The starting design is a nanobody that sits across a strand and the adjoining loop of its target, a bacterial BrnT family toxin.

The target's sequence: MLIEYDENKRQRTLDERGLDFAHATQLFDGIHLTAVDDRTDYGEMRYISMGYLQGRLVVCVWTYRPIDAPTHRRIISMRRANDREIKKFTAAIHR

The starting nanobody: EVQLVESGGGLVQAGGSLRLFCAASGFTVSDYWMAWLRQAPGKRREWVAYINRRGRIAYADSVRDRFTISRDNAKNTVSLQMNSLKPEDTAIYFCAALKERPSDGRIWVESFDHWGQGTQVTVSS

This is the structural model for those sequences.
């Protein structure tokens, strides 16, 4: 799958957090865990993935594009995992 | 008592089809978040297909064009139609249920409270 994103959001996230959406394939090509994001009652189904980006564990929110015949993952947001998420990921990977 | 009982597993040749069934008792399937998960030898359990209480569906990438989750509220069952089966689909398949959505809204494999015993699916080349 290819990666797409809003360029302004990519630049802001890179500047503020040091995380670049353009490199998201590192996360999806490596060991990662994915959950369904069922908070949204409207619009599209979203997904949360935890995996490594340049040695850091990150949490990535994304969705499929186009919805009916996906060719891309659209990256919505990316942040560093917190301590609880790191513990969860570590436990799940080493089980 | 809450129970989930899977059936329909078996041995099938690559390219074949199977339909799994999950019979629920002690609760109504439309009141719960329902999923199919699988565990292949030497691997972690992974989700395969998911249906929420409103009927919204999600699939793992590896199955999204080949598998179909369905819910039958009248029979209180969830099923998984598996088409174009591959050897990598070989696994124990579990039906799972979750009573309450987590506060963060994120449904992980580890979120499910209730599990069936599982049914073996073996795909030969």
């Amino acid at each position: 799958m290819l990666i797409e994103y809003d360029e302004n959001k990519r630049q802001r996230t890179l500047d503020e957090r040091g995380l670049d959406f353009a490199h998201a394939t590192q996360l999806f090509d490596g060991i990662h865990l994915t959950a369904v994001d069922d908070r949204t009652d409207y619009g599209e189904m979203r997904y949360i993935s935890m995996g490594y980006l340049q040695g850091r564990l990150v949490v990535c929110v994304w969705t499929y594009r186009p919805i009916d015949a996906p060719t891309h993952r659209r990256i919505i947001s990316m942040r560093r995992a917190n301590d609880r998420e790191i513990k969860k990921f570590t436990a799940a990977i080493h089980r | 008592e809450v129970q989930l009982v899977e059936s329909g597993g078996g041995l099938v040749q690559a390219g074949g089809s199977l339909r799994l069934f999950c019979a629920a008792s002690g609760f109504t399937v439309s009141d719960y978040w329902m999923a199919w998960l699988r565990q292949a030898p030497g691997k972690r359990r992974e989700w395969v297909a998911y249906i929420n209480r409103r009927g919204r569906i999600a699939y793992a990438d590896s199955v999204r064009d080949r598998f179909t989750i369905s819910r039958d509220n009248a029979k209180n069952t969830v099923s998984l139609q598996m088409n174009s089966l591959k050897p990598e689909d070989t696994a124990i398949y579990f039906c799972a249920a979750l009573k309450e959505r987590p506060s963060d809204g994120r449904i992980w494999v580890e979120s499910f409270d209730h599990w069936g015993q599982g049914t073996q699916v073996t795909v030969s080349s």

Residues are numbered sequentially along each chain, with no antibody scheme. Every structure and outcome here is computed, and none comes from a binding measurement.

The target's Asp38 is a hub for hydrogen bonds, taking them from the binder's Trp33 in CDR1 and Tyr50 and Asn52 in CDR2. CDR2 also covers the target's Met45 and Tyr47, while CDR3 pairs backbone to backbone with its Val36 and Asp38. The nanobody's framework joins in too: Trp47 rests on the target's Val36 and Tyr47, and Asp61 forms a salt bridge with the target's Arg73. Each variant below is made from the best design so far, the incumbent, and compared with it.

## Aspartates at 58 and 106

What happens with aspartate in place of both Ala58 and Arg106? In CDR2, Ala58 lies against the target's Met45 and Tyr47. In CDR3, Arg106 touches the target's Ile48 and pairs with Glu85, close to the like charges of Arg39 and Arg79.

The pair is predicted to weaken binding sharply, and no reliable pose emerges. Burying a charge against Met45 and Tyr47 could be costly, though either mutation may be responsible.

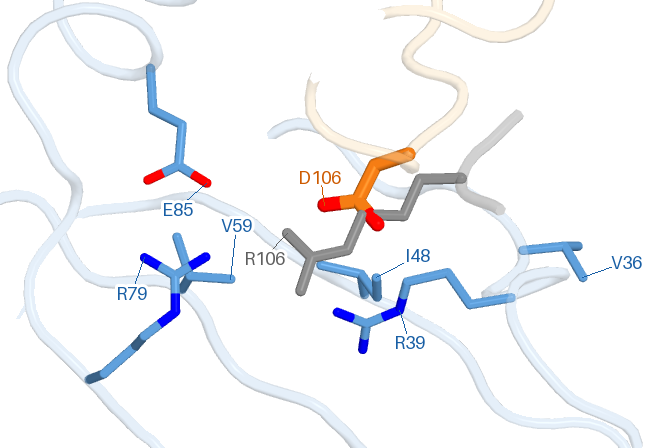
Aspartate (orange) in place of Arg106 (gray), with target residues including Arg39, Ile48, Arg79 and Glu85 in blue. Only one of the repeated predictions is pictured each time, with dashes for its possible hydrogen bonds; a bond that most other predictions lack is treated as absent in the text.

## Methionine at 108

Trp108 in CDR3 spreads over the target's Leu33, Thr34, Ala35, Ile48, Met50 and Lys88. How does methionine fare in its place?

The mutation is predicted to be harmful. Of that patch, methionine reaches only Ala35, and the binder's Glu110 loses its salt bridge to the target's Lys88. With CDR3 arranged this way, the site seems to need a broad side chain.

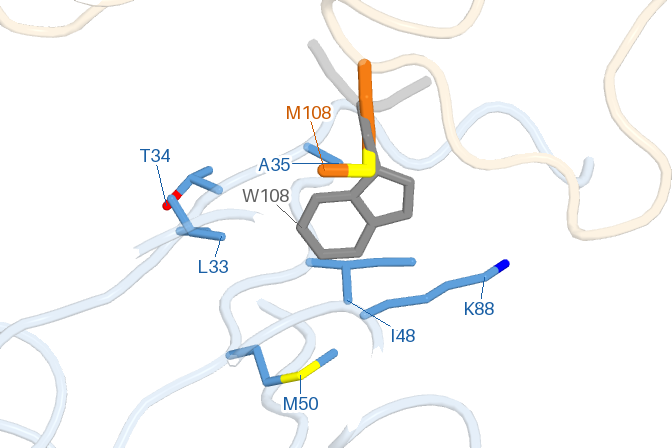
Methionine in place of Trp108, among the target's Leu33, Ala35, Ile48, Met50 and Lys88.

## Glycine at 101

Arg101 in CDR3 leans on the target's Asp38 and hydrogen-bonds to its backbone. What does glycine do here?

It is predicted to weaken binding. Glycine makes no lasting contact with the target, and the added flexibility may also loosen the loop.

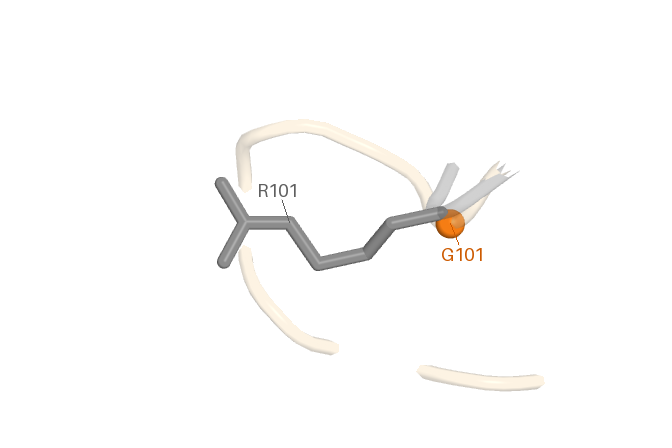
Glycine in place of Arg101, with the old binder laid onto the new pose.

## Arginine at 50

What about arginine in place of Tyr50, the CDR2 residue that covers the target's Val36 and Met45 and hydrogen-bonds to Asp38?

This variant is predicted to be very harmful, and it cannot be placed on the target with confidence. Arginine could in principle pair with the aspartate, but it probably cannot replace a flat ring over two hydrophobic side chains.

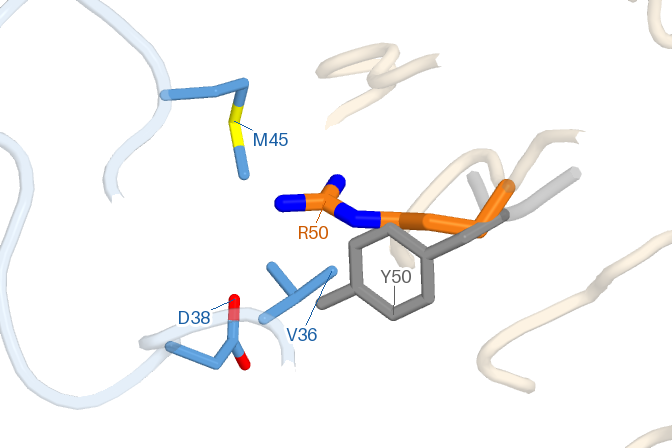
Arginine in place of Tyr50, beside the target's Val36, Asp38 and Met45.

## Positions 52, 56 and 107

What comes of histidine in place of Asn52, glutamine in place of Arg56 and methionine in place of Ile107? Asn52 hydrogen-bonds to the target's Asp38, its CDR2 neighbor Arg56 touches the target's Met45, and Ile107 in CDR3 pairs its backbone with the target's Val36.

Together they are predicted to weaken binding. Gln56 and Met107 preserve the old contacts, but His52 only grazes Asp38, and the binder's Tyr50 loses its hydrogen bond there. Disturbing that hub may outweigh the contacts gained elsewhere, although no mutation is isolated.

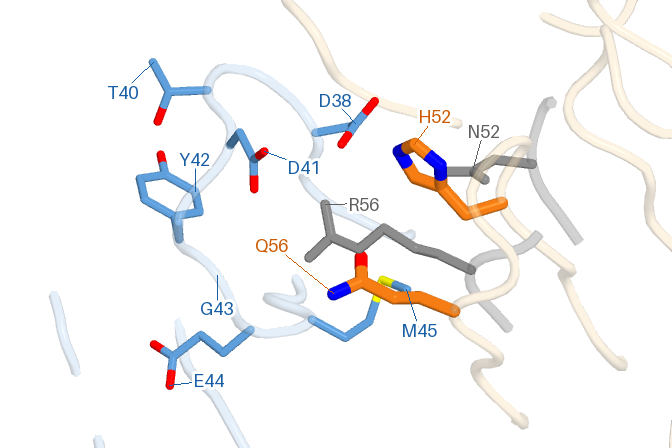
Glutamine in place of Arg56 and histidine in place of Asn52, along the target's loop from Asp38 to Met45.

## Valine at 108

How does the design respond to valine in place of Trp108, whose rings span the target's patch around Leu33, Ile48 and Met50?

The change is predicted to be harmful. Valine touches only the target's Ala35, and the binder's Glu110 switches from the target's Lys88 to Arg95. Valine is hydrophobic, but probably too short to fill the space.

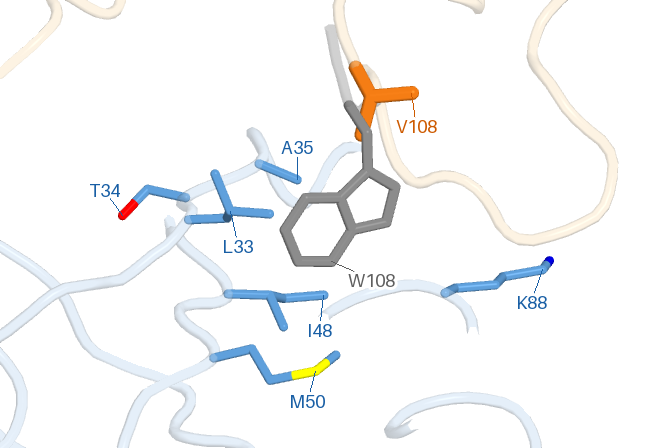
Valine in place of Trp108, with the target's Leu33, Ala35, Ile48 and Met50.

## Arginine at 52

Asn52 offers the target's Asp38 a neutral hydrogen bond. What if arginine takes its place?

Arginine is predicted to weaken binding. It does form a salt bridge with Asp38, but the hydrogen bond from the binder's Tyr50 disappears, as it did in the His52 variant. A larger residue here seems to crowd its neighbor, even when the charges match.

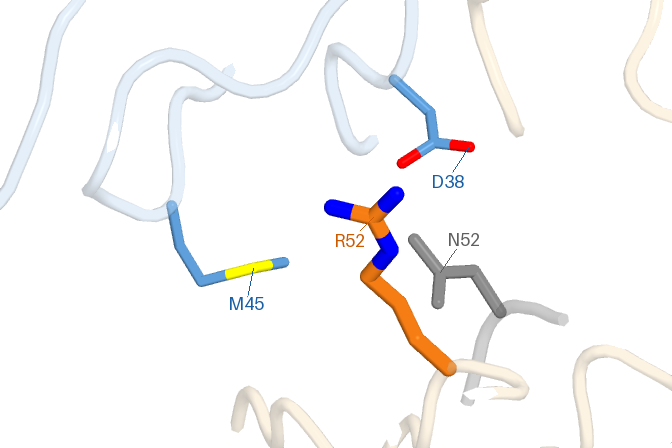
Arginine in place of Asn52, near the target's Asp38 and Met45.

## Positions 50 and 107

Tyr50 contacts the target's Val36, Asp38 and Met45, and Ile107 has its backbone bond to that same valine. What follows from leucine in place of Tyr50 and asparagine in place of Ile107?

The combination is predicted to weaken binding greatly, leaving no trustworthy pose. Leucine lacks both the ring and the hydroxyl of tyrosine, which is a plausible cause, but Asn107 may contribute.

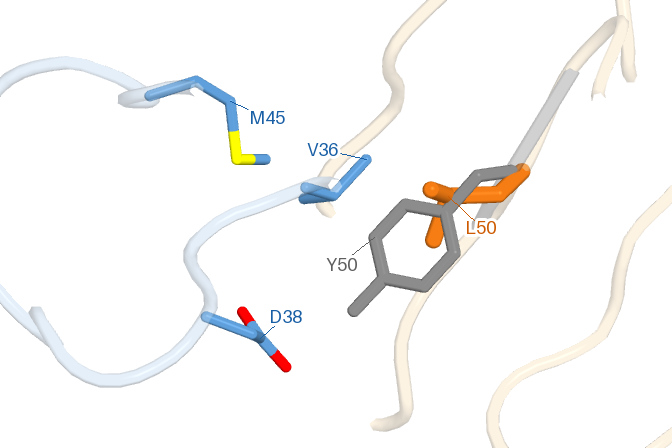
Leucine in place of Tyr50, laid onto the earlier pose beside the target's Val36, Asp38 and Met45.

## Positions 56, 107 and 108

What about alanine in place of Arg56, glutamine in place of Ile107 and tyrosine in place of Trp108? On the target, the old residues meet Met45, the Val36 backbone and the patch around Ile48, respectively.

This set is predicted to be very harmful. Without a dependable pose, contacts cannot explain the result, though changing adjacent CDR3 residues might unseat the loop.

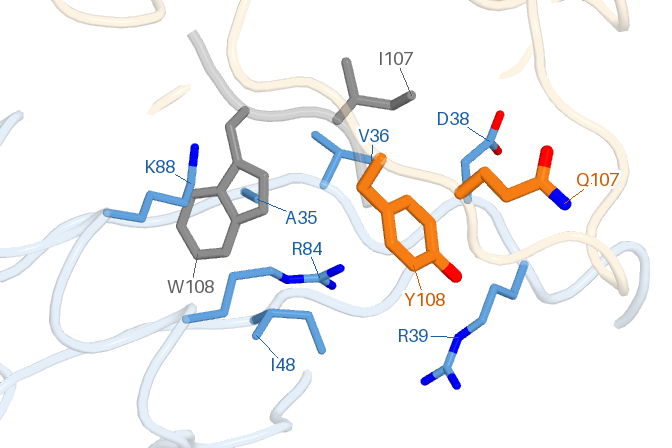
Tyrosine in place of Trp108 and glutamine in place of Ile107, laid onto the earlier pose near the target's Ala35, Val36 and Ile48.

## Glycines at 101 and 107

Arg101 and Ile107 hydrogen-bond to the target's backbone at Asp38 and Val36. How does CDR3 behave with glycine in place of both?

The variant is predicted to weaken binding severely, and its position on the target is uncertain. Gly101 alone costs less, so a second glycine may leave the loop too flexible.

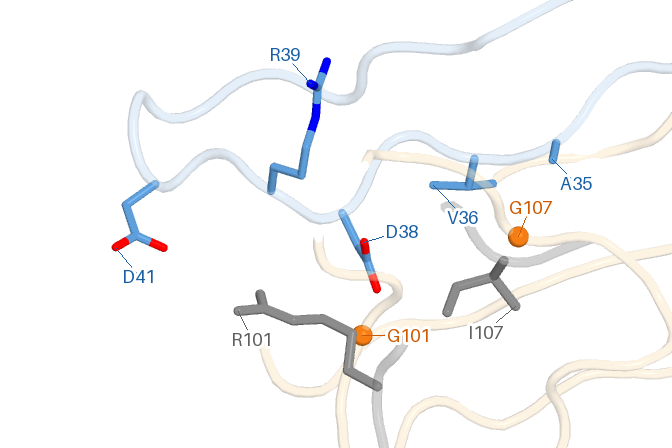
Glycines in place of Arg101 and Ile107, near the target's Val36, Asp38 and Arg39.

## Positions 59 and 106

What happens with tryptophan in place of Tyr59 and phenylalanine in place of Arg106? Tyr59 in CDR2 just brushes the target's Tyr47 and Tyr64. Arg106 contacts the target's Ile48 and Glu85, near its Arg39 and Arg79.

The pair is predicted to strengthen binding, and this variant becomes the incumbent. Trp59 hydrogen-bonds through its backbone to the target's Tyr47, while Phe106 settles against the target's Asp37, Arg39 and Ile48. Trading charge repulsion for aromatic packing may be worth the lost salt bridge, but neither mutation is tested alone.

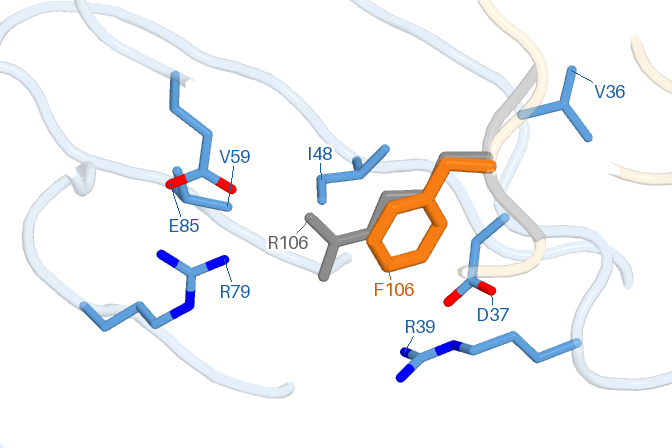
Phenylalanine in place of Arg106, among the target's Asp37, Arg39, Ile48, Arg79 and Glu85.

## Histidine at 50

In the new incumbent, Tyr50 still meets the target's Val36, Asp38 and Met45. How does histidine do in its place?

It is predicted to be very harmful, with no convincing pose. Histidine is aromatic and can hydrogen-bond, but it is probably too short and polar to do both of tyrosine's jobs.

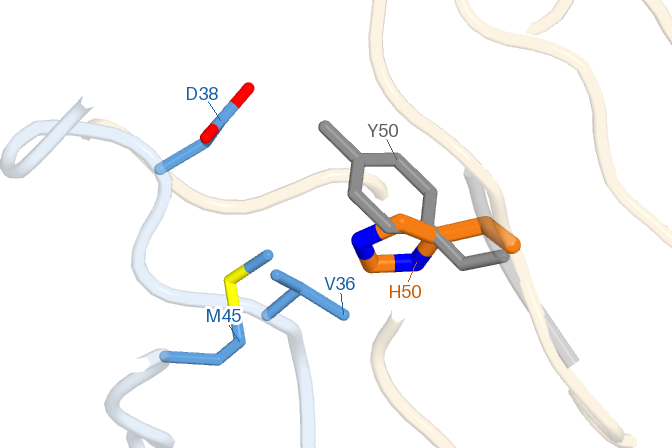
Histidine in place of Tyr50, laid onto the earlier pose with the target's Val36, Asp38 and Met45.

## Positions 54, 103 and 107

What results from lysine in place of Arg54, proline in place of Ser103 and aspartate in place of Ile107? In the incumbent, neither Arg54 in CDR2 nor Ser103 in CDR3 holds a steady contact. Ile107 touches the target's Val36 and Asp38 and keeps its backbone bond.

The trio is predicted to be helpful, and all three mutations carry forward. Lys54 forms a salt bridge with the target's Asp41, and Asp107 with the target's Lys88, while Pro103 finds no stable partner. CDR3 gives up its backbone pairing with Val36 and Asp38, which suggests that the loop has resettled, perhaps stiffened by proline. The individual contributions cannot be separated.

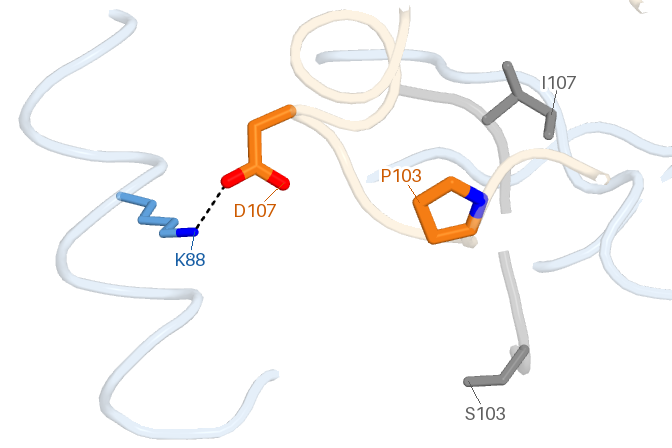
Aspartate in place of Ile107 and proline in place of Ser103, with the target's Lys88 and the old binder laid onto the new pose.

## Methionine at 108 again

Trp108 now touches the target's Ala35 and Val36. What does methionine do in its place in this setting?

Here it is predicted to strengthen binding, and it joins the incumbent. Met108 keeps both contacts, and the binder's Pro102 comes to rest on the target's Asp38 and Arg39 as its own neighbor Arg101 lets go. With tryptophan no longer covering the wider patch, a slimmer side chain may let the loop fit better. The same mutation can thus have opposite effects in two backgrounds.

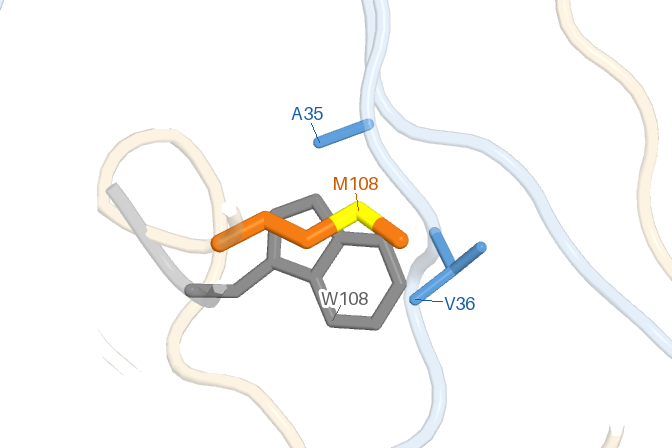
Methionine in place of Trp108, beside the target's Ala35 and Val36.

## Threonine at 57, glutamine at 59

In CDR2, Ile57 skims the target's Met45 and Tyr47, and the backbone of Trp59 bonds to that tyrosine. What about threonine in place of Ile57 and glutamine in place of Trp59?

These mutations are predicted to weaken binding. Thr57 remains at the margin, while Gln59 loses the hydrogen bond. An aromatic side chain at 59 may help position the backbone.

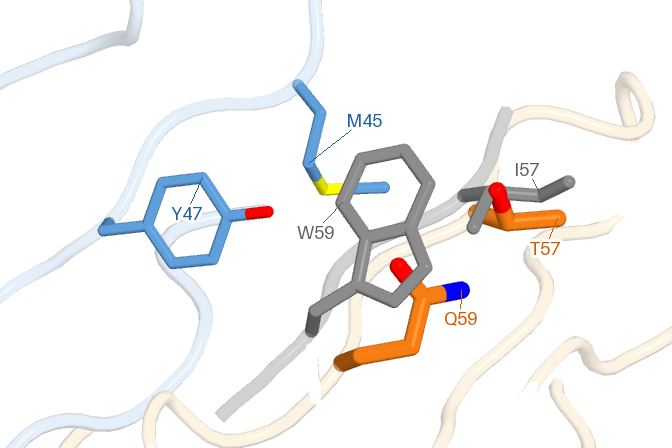
Threonine in place of Ile57 and glutamine in place of Trp59, near the target's Met45 and Tyr47.

## Positions 58, 106 and 107

How do valine in place of Ala58, leucine in place of Phe106 and asparagine in place of Asp107 fare? Ala58 sits on the target's Met45 and Tyr47. Phe106 now nestles among the target's Leu33, Ile48, Ser49, Met50 and Val59, and Asp107 pairs with the target's Arg84 and Lys88.

The variant is predicted to weaken binding drastically and has no reliable pose. Crowding at 58, a smaller anchor at 106 and lost charge at 107 are all possible causes.

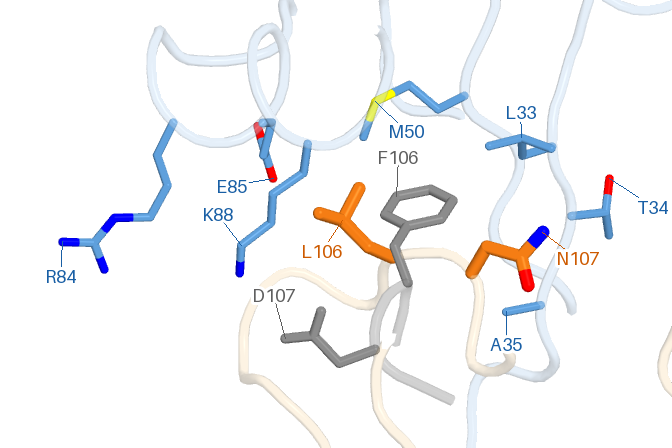
Leucine in place of Phe106 and asparagine in place of Asp107, with the target's Leu33, Met50, Arg84 and Lys88.

## Serine at 58

What does serine in place of Ala58 do on its own, next to the target's Met45 and Tyr47?

This single added hydroxyl is predicted to be very harmful. There is no confident structure to inspect, but the site is probably too snug and hydrophobic for it. That would also fit the variants carrying aspartate or valine here.

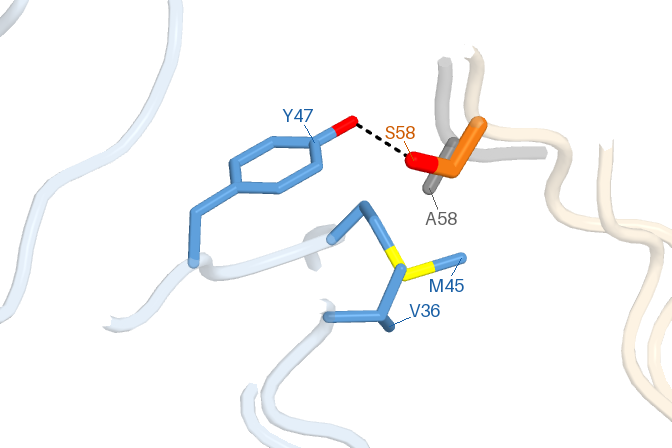
Serine in place of Ala58, beside the target's Val36, Met45 and Tyr47.

## Threonine at 57, tyrosine at 59

What if threonine in place of Ile57 comes with tyrosine in place of Trp59? Ile57 lightly touches the target's Met45 and Tyr47, and Trp59 makes its backbone bond to the latter.

The pair is predicted to be harmless, leaving binding about the same, so the incumbent stays. Tyr59 keeps the hydrogen bond and Thr57 remains peripheral. This points to glutamine as the liability in the earlier Thr57 variant.

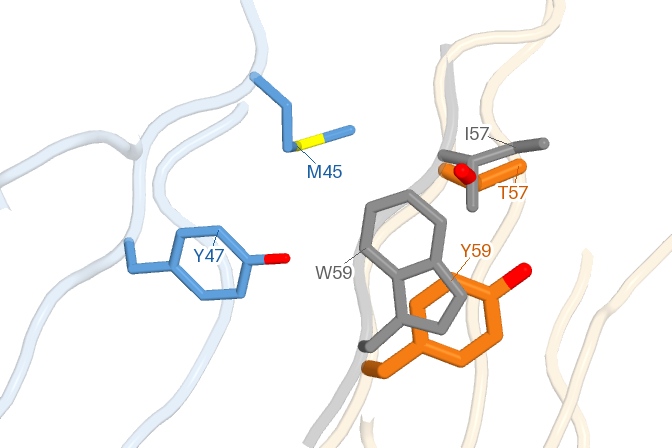
Threonine in place of Ile57 and tyrosine in place of Trp59, near the target's Met45 and Tyr47.

## The resulting design

The best design carries Lys54, Trp59, Pro103, Phe106, Asp107 and Met108. Together these mutations are predicted to strengthen binding greatly over the start, and the interface is modelled with confidence.

Its sequence: EVQLVESGGGLVQAGGSLRLFCAASGFTVSDYWMAWLRQAPGKRREWVAYINRKGRIAWADSVRDRFTISRDNAKNTVSLQMNSLKPEDTAIYFCAALKERPPDGFDMVESFDHWGQGTQVTVSS

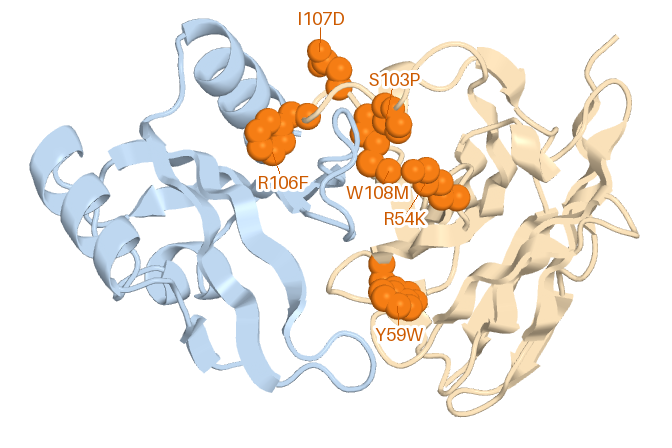
The final complex, with the target in pale blue, the binder in pale orange and the side chains that differ from the start as orange spheres.

## What this target wants

In CDR2, the predictions favor a closely fitted core: tyrosine at 50 to cover the target's Val36 and Met45 while bonding to Asp38, a compact asparagine at 52 beside it, and alanine at 58 against the target's Met45 and Tyr47. Position 59 accepts either tryptophan or tyrosine, and lysine at 54 complements the target's Asp41. The framework's Trp47 and Asp61 remain in contact, though neither was varied.

In CDR3, they favor a large aromatic side chain on the target's Leu33, Ile48 and Met50 patch, supplied first by Trp108 and finally by Phe106. The best arrangement also has proline at 103, methionine at 108 and acidic residues at 107 and 110 facing the target's helix around Lys88.

The changes to avoid are replacing the binder's Tyr50, enlarging Asn52, adding bulk or polarity at 58, putting glycine at 101 in the starting loop, and shrinking residue 108 while it is still the one covering the hydrophobic patch.